The surface covered by this antibody was a stretch of β-strands, bordered by loops and helices, on large ribosomal subunit protein uL18. The strands offered aromatic and small side chains to pack against, while the helices presented charged ones.

Here is the target: MGTKESTQRRAQRVRRQIRKVAGERPRLSVHRTSKNIYVQVIDDAKGHTIAAASTLEKDLKGSLKTGADTAAAAAIGKLIAERATKAGVKEVVFDRGPYIYHGRVKALAEAAREGGLSF

And here is the starting antibody Fv: VH: EVQLVQSGAEVKKPGSSVKVSCKASGGTSDEYAISWVRQAPGQGLEWMGAIIPHFGFTNYAQKFQGRVTITADESTSTAYMELSSLRSEDTAVYYCARSSHWFEYLDYWGQGTLVTVSS VL: NFMLTQPHSVSESPGKTVTISCTRSSGSFGKSYVQWYQQRPGSAPTTVIYEDNKRPSGVPDRFSGSIDSSSNSASLTISGLKTEDEADYYCQSDDDFLLLKVFGGGTKLTVL

Whenever I speak of a structure or an effect on binding, I mean something computed, not measured. Antibody residues carry HC or LC, for heavy or light chain, and unprefixed residues are the target's. Numbering is sequential along each chain. Each mutant was made from the best design so far, the parent.

The first mutant combined LC F29D and LC K31I. The backbone of LC Phe29 had hydrogen-bonded to Lys58, while LC Lys31 grazed Lys58 and Asp59. For this variant, binding probably deteriorated sharply. No reliable binding geometry emerged, so I can only suggest that adding an acid and removing a base was unfavorable near Asp59.

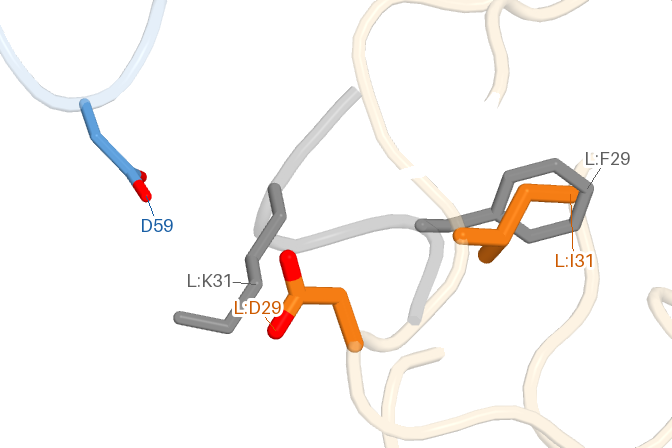
LC F29D and LC K31I near Asp59, laid onto the parent's pose, with old side chains gray, new ones orange and target residues blue. Here and below, any dashes link polar atoms that lie close in one sampled model; a bond that most other predictions lack is treated as absent in the text.

LC F29Y and LC K31Y put tyrosines at those same positions beside Lys58 and Asp59. According to the structural model, they greatly decreased binding. Again the antibody could not be placed with confidence. Both mutants had lost LC Lys31, so its charge may have mattered more than its faint contact implied.

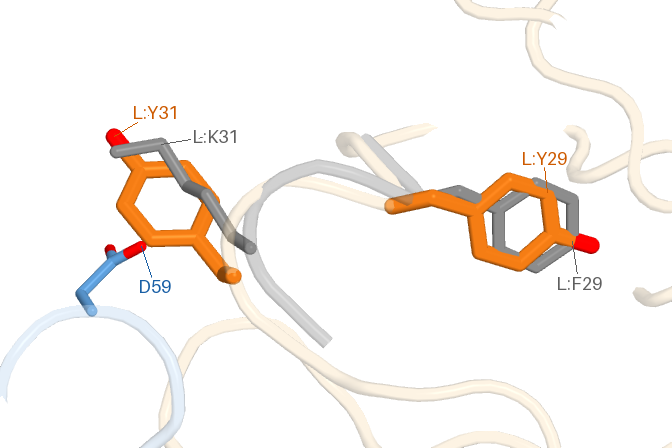
LC F29Y and LC K31Y near Asp59, laid onto the parent's pose.

Next came HC E31V and HC F103H. The glutamate had hydrogen-bonded to Thr33 and Tyr38, and the phenylalanine had rested against Tyr38 and Ser54. The predicted consequence was preserved binding, and the parent stayed. The valine met His31 and the histidine hydrogen-bonded to Ser54, perhaps offsetting the bonds lost.

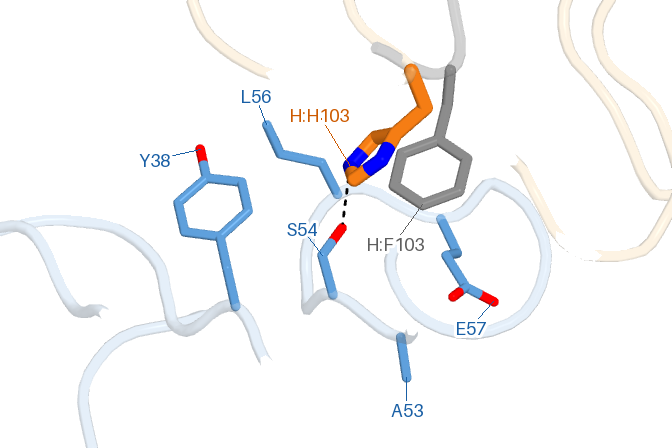
HC F103H with Tyr38, Ser54 and Leu56.

HC F103T and LC Y33D removed two rings, the first lying on Tyr38 and Ser54, the second on Lys58. With these in place, modelled binding was weaker than the parent's. The threonine touched Tyr38 and Leu56, and the aspartate formed a salt bridge with Lys58. But the antibody shifted and HC Glu31 lost Tyr38, so the bridge apparently did not cover the cost.

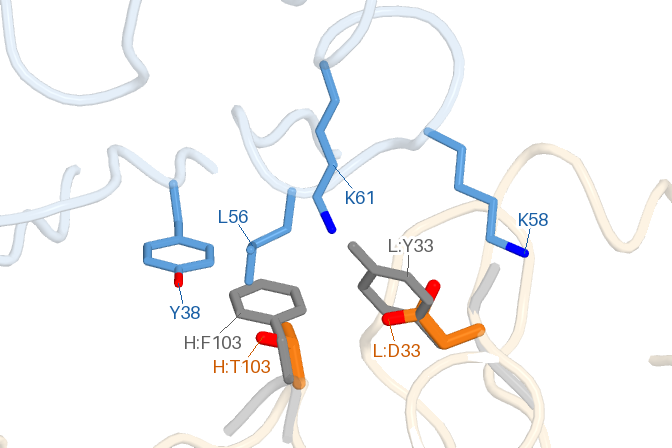
HC F103T and LC Y33D with Tyr38, Leu56 and Lys58, the parent laid onto the mutant's pose.

Another mutant carried HC T58S, LC Y33E and LC L99M. The threonine's backbone had bonded to Thr49, the tyrosine had leaned on Lys58, and the leucine had covered Thr49, Ala51 and Ala52. Here binding probably fell steeply. Without a dependable structure, I could not single out a cause.

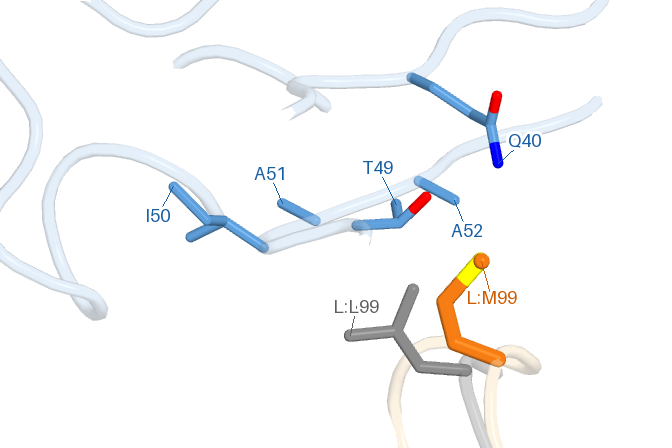
LC L99M near Thr49, Ala51 and Ala52, laid onto the parent's pose.

LC G30W and LC Y33E replaced a glycine that skimmed Lys58 and Asp59, and the tyrosine against Lys58. The model indicated a large decrease in binding and gave no convincing arrangement. Tryptophan may have crowded the loop, or glutamate may have been a poor substitute for a flat ring.

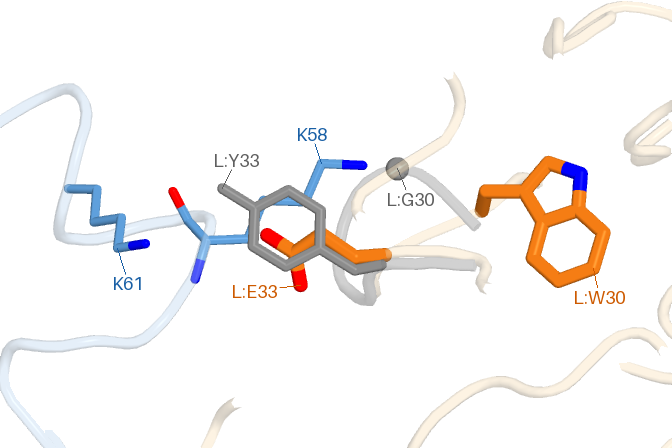
LC G30W and LC Y33E near Lys58 and Lys61, laid onto the parent's pose.

LC F29Y, LC Y33M and LC L99R changed two neighbors of Lys58 and the leucine over Thr49, Ala51 and Ala52. The computed consequence was weakened binding. The Lys58 contacts survived, but the arginine left the leucine's patch for Glu57 and came close to Arg83. Lost nonpolar packing and charge repulsion were plausible costs.

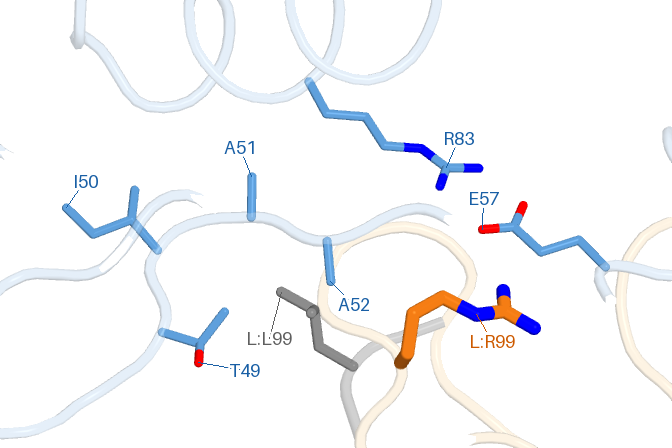
LC L99R with Thr49, Ala51, Ala52, Glu57 and Arg83.

Then came HC F57I, LC Y33W and LC D52F. The phenylalanine had touched His31 and Gln40, while the tyrosine lay against Lys58 and the aspartate paired with its charge. With these mutations, predicted binding was weaker than the parent's. The isoleucine moved to Ile42, and both new rings met Lys58. Losing the salt bridge, along with heavy-chain hydrogen bonds to Tyr38, likely outweighed that packing.

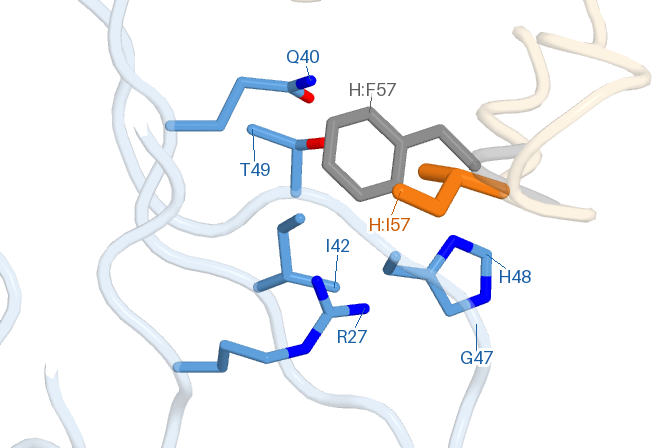
HC F57I with Gln40 and Ile42, the parent laid onto the mutant's pose.

LC G30L and LC L98N altered the glycine near Lys58 and Asp59, and a leucine resting on Glu57. For this variant, binding probably persisted about unchanged, and the parent was kept. The new leucine only brushed Lys58 and the asparagine still met Glu57, suggesting that this contact did not require a hydrophobic side chain.

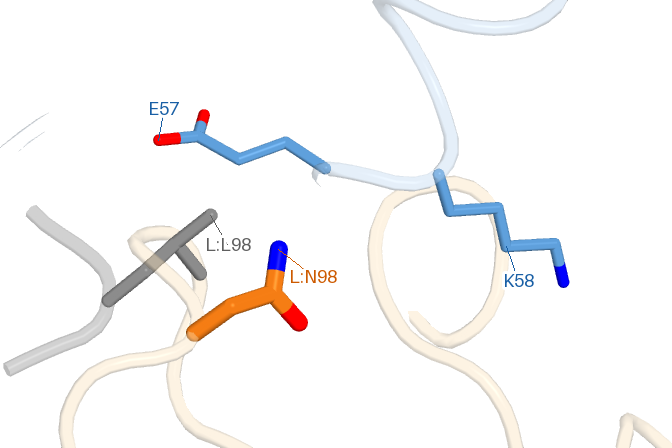
LC L98N with Glu57 and Lys58.

HC F55H, LC Y33E and LC L99S replaced the rings on His31 and Lys58, and the leucine on Thr49, Ala51 and Ala52. According to the model, binding dropped greatly, with no trustworthy complex to inspect. Every mutant containing LC Y33E had ended this way, which cast suspicion on it, though it never appeared alone.

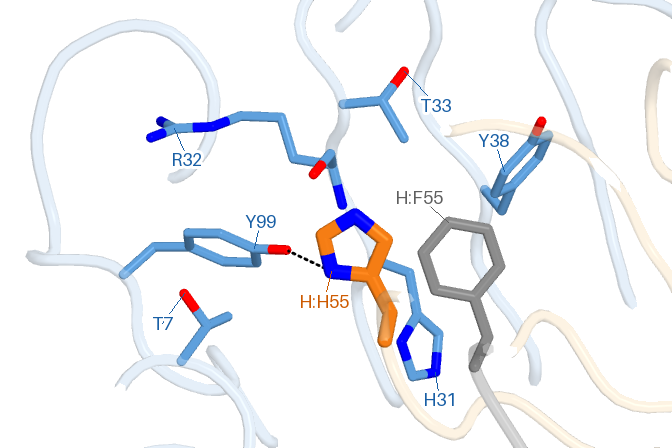
HC F55H with His31, Arg32, Thr33 and Tyr38.

HC F103M and LC L98I changed the ring on Tyr38 and Ser54, and the leucine on Glu57. The predicted consequence was strengthened binding, and this mutant became the parent. The methionine settled on Leu56, while the isoleucine lightly touched the strand from Thr49 to Ala52. HC Glu31 traded Tyr38 for Asn36, and HC Ile52 reached Tyr38. Flexible, nonpolar methionine plausibly suited Leu56, although either mutation could have driven the gain.

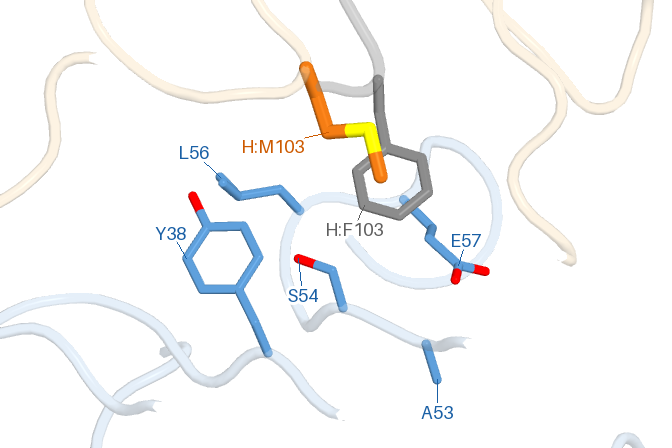
HC F103M with Tyr38, Ser54 and Leu56.

On that parent, HC D30R replaced an aspartate against Thr33, and LC I98L reverted the isoleucine beside the strand. With both in place, modelled binding was far weaker than the parent's. The leucine touched Leu56 and Glu57, the arginine found no lasting partner, and HC Glu31 lost Asn36. Since the starting design had accommodated that leucine, I suspected the charge reversal, beside a target loop bearing Lys35.

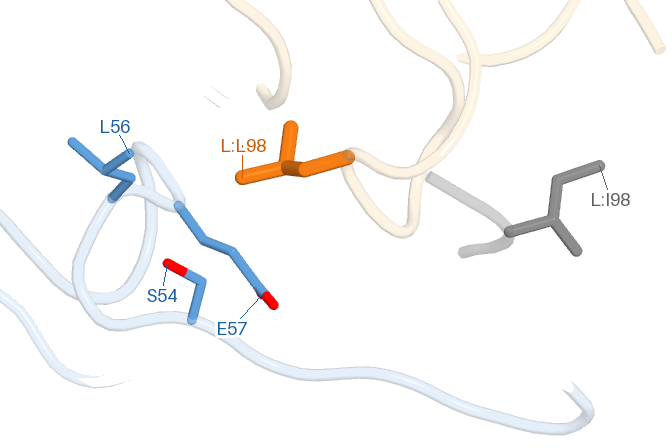
LC I98L with Ser54, Leu56 and Glu57, the parent laid onto the mutant's pose.

HC F55Q and HC T58S changed a ring now touching Thr7, Arg32 and Thr33, and a threonine whose backbone bonded to Gln40. For this pair, binding probably deteriorated. The antibody moved, the glutamine met His31, and the serine held no stable contact. A polar amide may have replaced the ring's packing poorly, and the missing Gln40 bond may also have counted.

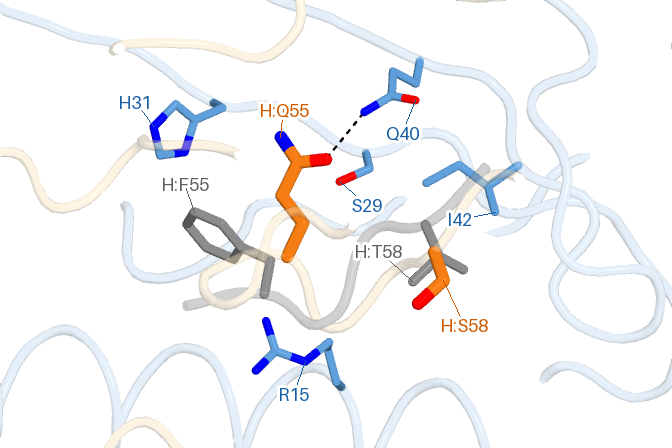
HC F55Q and HC T58S with His31 and Gln40, the parent laid onto the mutant's pose.

LC K31Y and LC Y33L replaced the lysine, by now against Asp59, and the tyrosine spanning Lys58 and Lys61. The structural model showed a large loss of binding. It left the antibody's position uncertain, but the result fitted the idea that this charged patch preferred the original residues.

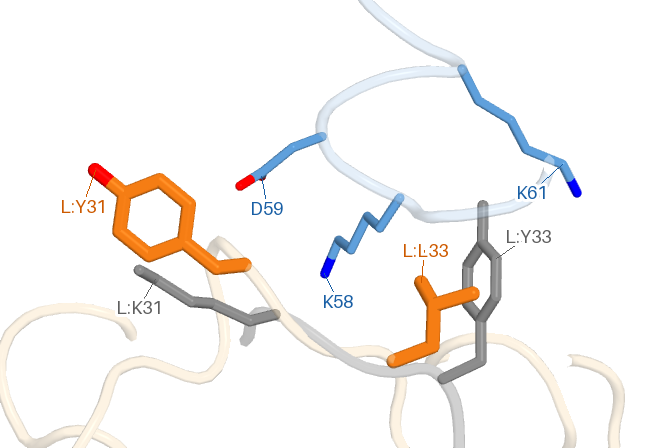
LC K31Y and LC Y33L with Lys58, Asp59 and Lys61.

HC H54Y and HC F55D changed a histidine on Lys4 and the ring on Thr7, Arg32 and Thr33. The computed consequence was weakened binding. Both new residues touched Thr7, the tyrosine made a backbone bond with Gln8, and the aspartate bonded to Tyr99. However, the antibody shifted, and HC Glu31 lost its bonds to Thr33 and Asn36, which may have been worth more.

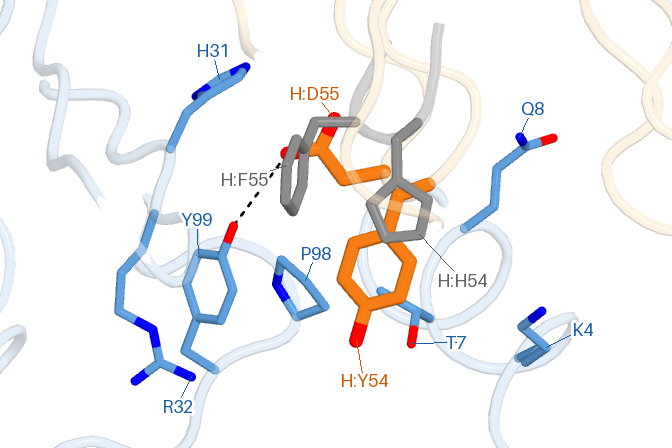
HC H54Y and HC F55D with Lys4, Thr7, Gln8 and Tyr99.

Next were HC E31D, HC F57M and LC D96T. The glutamate had bonded to Thr33 and Asn36, the phenylalanine had covered His31, Tyr38 and Gln40, and the aspartate had sat against Glu57. With these in place, predicted binding was stronger, making this the new parent. HC Asp31 bonded to Tyr38, the methionine kept the ring's partners, and the threonine still touched Glu57. Removing an acid from beside another acid plausibly helped, though no mutant isolated that effect.

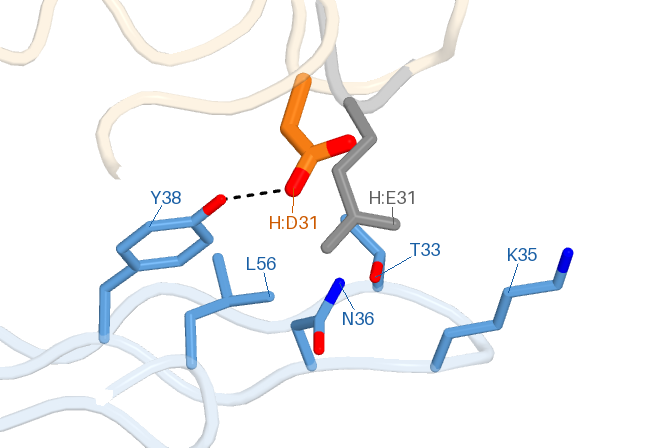
HC E31D with Thr33, Asn36 and Tyr38.

HC F55I and LC K101R replaced the ring, then on His31, Arg32, Thr33 and Tyr38, and a lysine without a consistent target contact. For this variant, binding probably improved, and both mutations were kept. The isoleucine retained His31 and Thr33, the arginine likewise lacked a partner, and HC Asp30 gained hydrogen bonds to Ser34. A smaller hydrophobic residue may have let the neighboring loop settle, though an indirect contribution from the arginine remained possible.

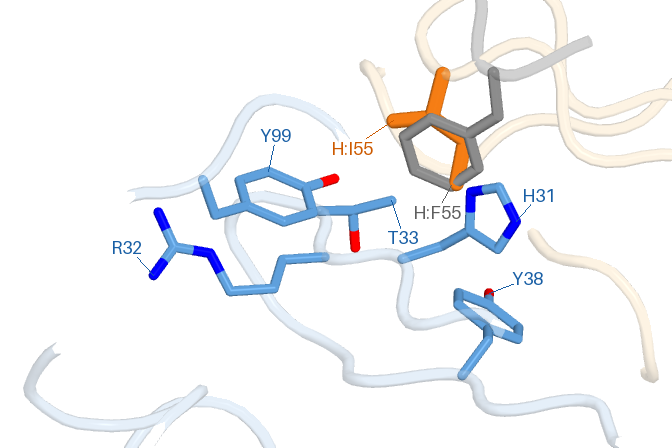
HC F55I with His31, Arg32, Thr33 and Tyr38.

That mutant was the best overall, with a confidently modelled interface and far better predicted binding than the start. It carried HC E31D, F55I, F57M and F103M, together with LC D96T, L98I and K101R.

Here is its sequence: VH: EVQLVQSGAEVKKPGSSVKVSCKASGGTSDDYAISWVRQAPGQGLEWMGAIIPHIGMTNYAQKFQGRVTITADESTSTAYMELSSLRSEDTAVYYCARSSHWMEYLDYWGQGTLVTVSS VL: NFMLTQPHSVSESPGKTVTISCTRSSGSFGKSYVQWYQQRPGSAPTTVIYEDNKRPSGVPDRFSGSIDSSSNSASLTISGLKTEDEADYYCQSDDTFILLRVFGGGTKLTVL

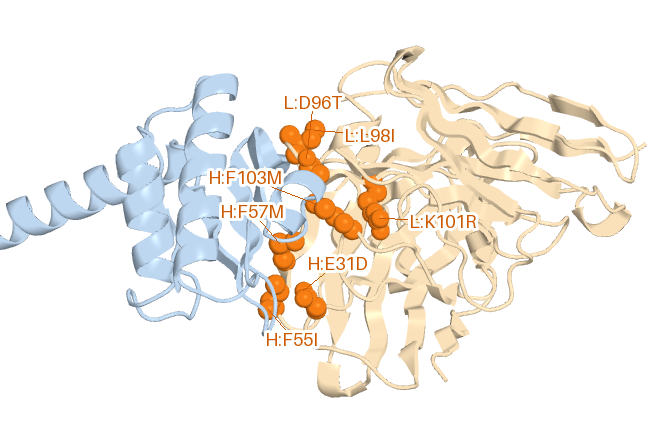
The final complex, with the target pale blue, the antibody pale orange and side chains that differ from the start as orange spheres.

So what did this target want? At the loop from Thr33 to Asn36, the predictions favored short hydrogen-bond acceptors, HC Asp30 and HC Asp31. Over His31, Tyr38 and Gln40, they favored nonpolar packing from HC Ile52, HC Ile55 and HC Met57, with HC Met103 on Leu56. LC Phe97 and LC Leu99 extended that cover in the final model, the former against Ala51, Arg83 and Lys86, the latter against Gln40.

At the charged patch, they favored complementary partners: LC Lys31 for Asp59, LC Asp52 for Lys58 and LC Glu51 for Lys61, with LC Tyr33 against the lysines and neutral LC Thr96 beside Glu57.

They disfavored mutants that replaced LC Lys31, LC Tyr33 or LC Leu99, made HC position 55 polar, or reversed the charge of HC Asp30. Because the mutations always came in combinations, each of those preferences remained an inference.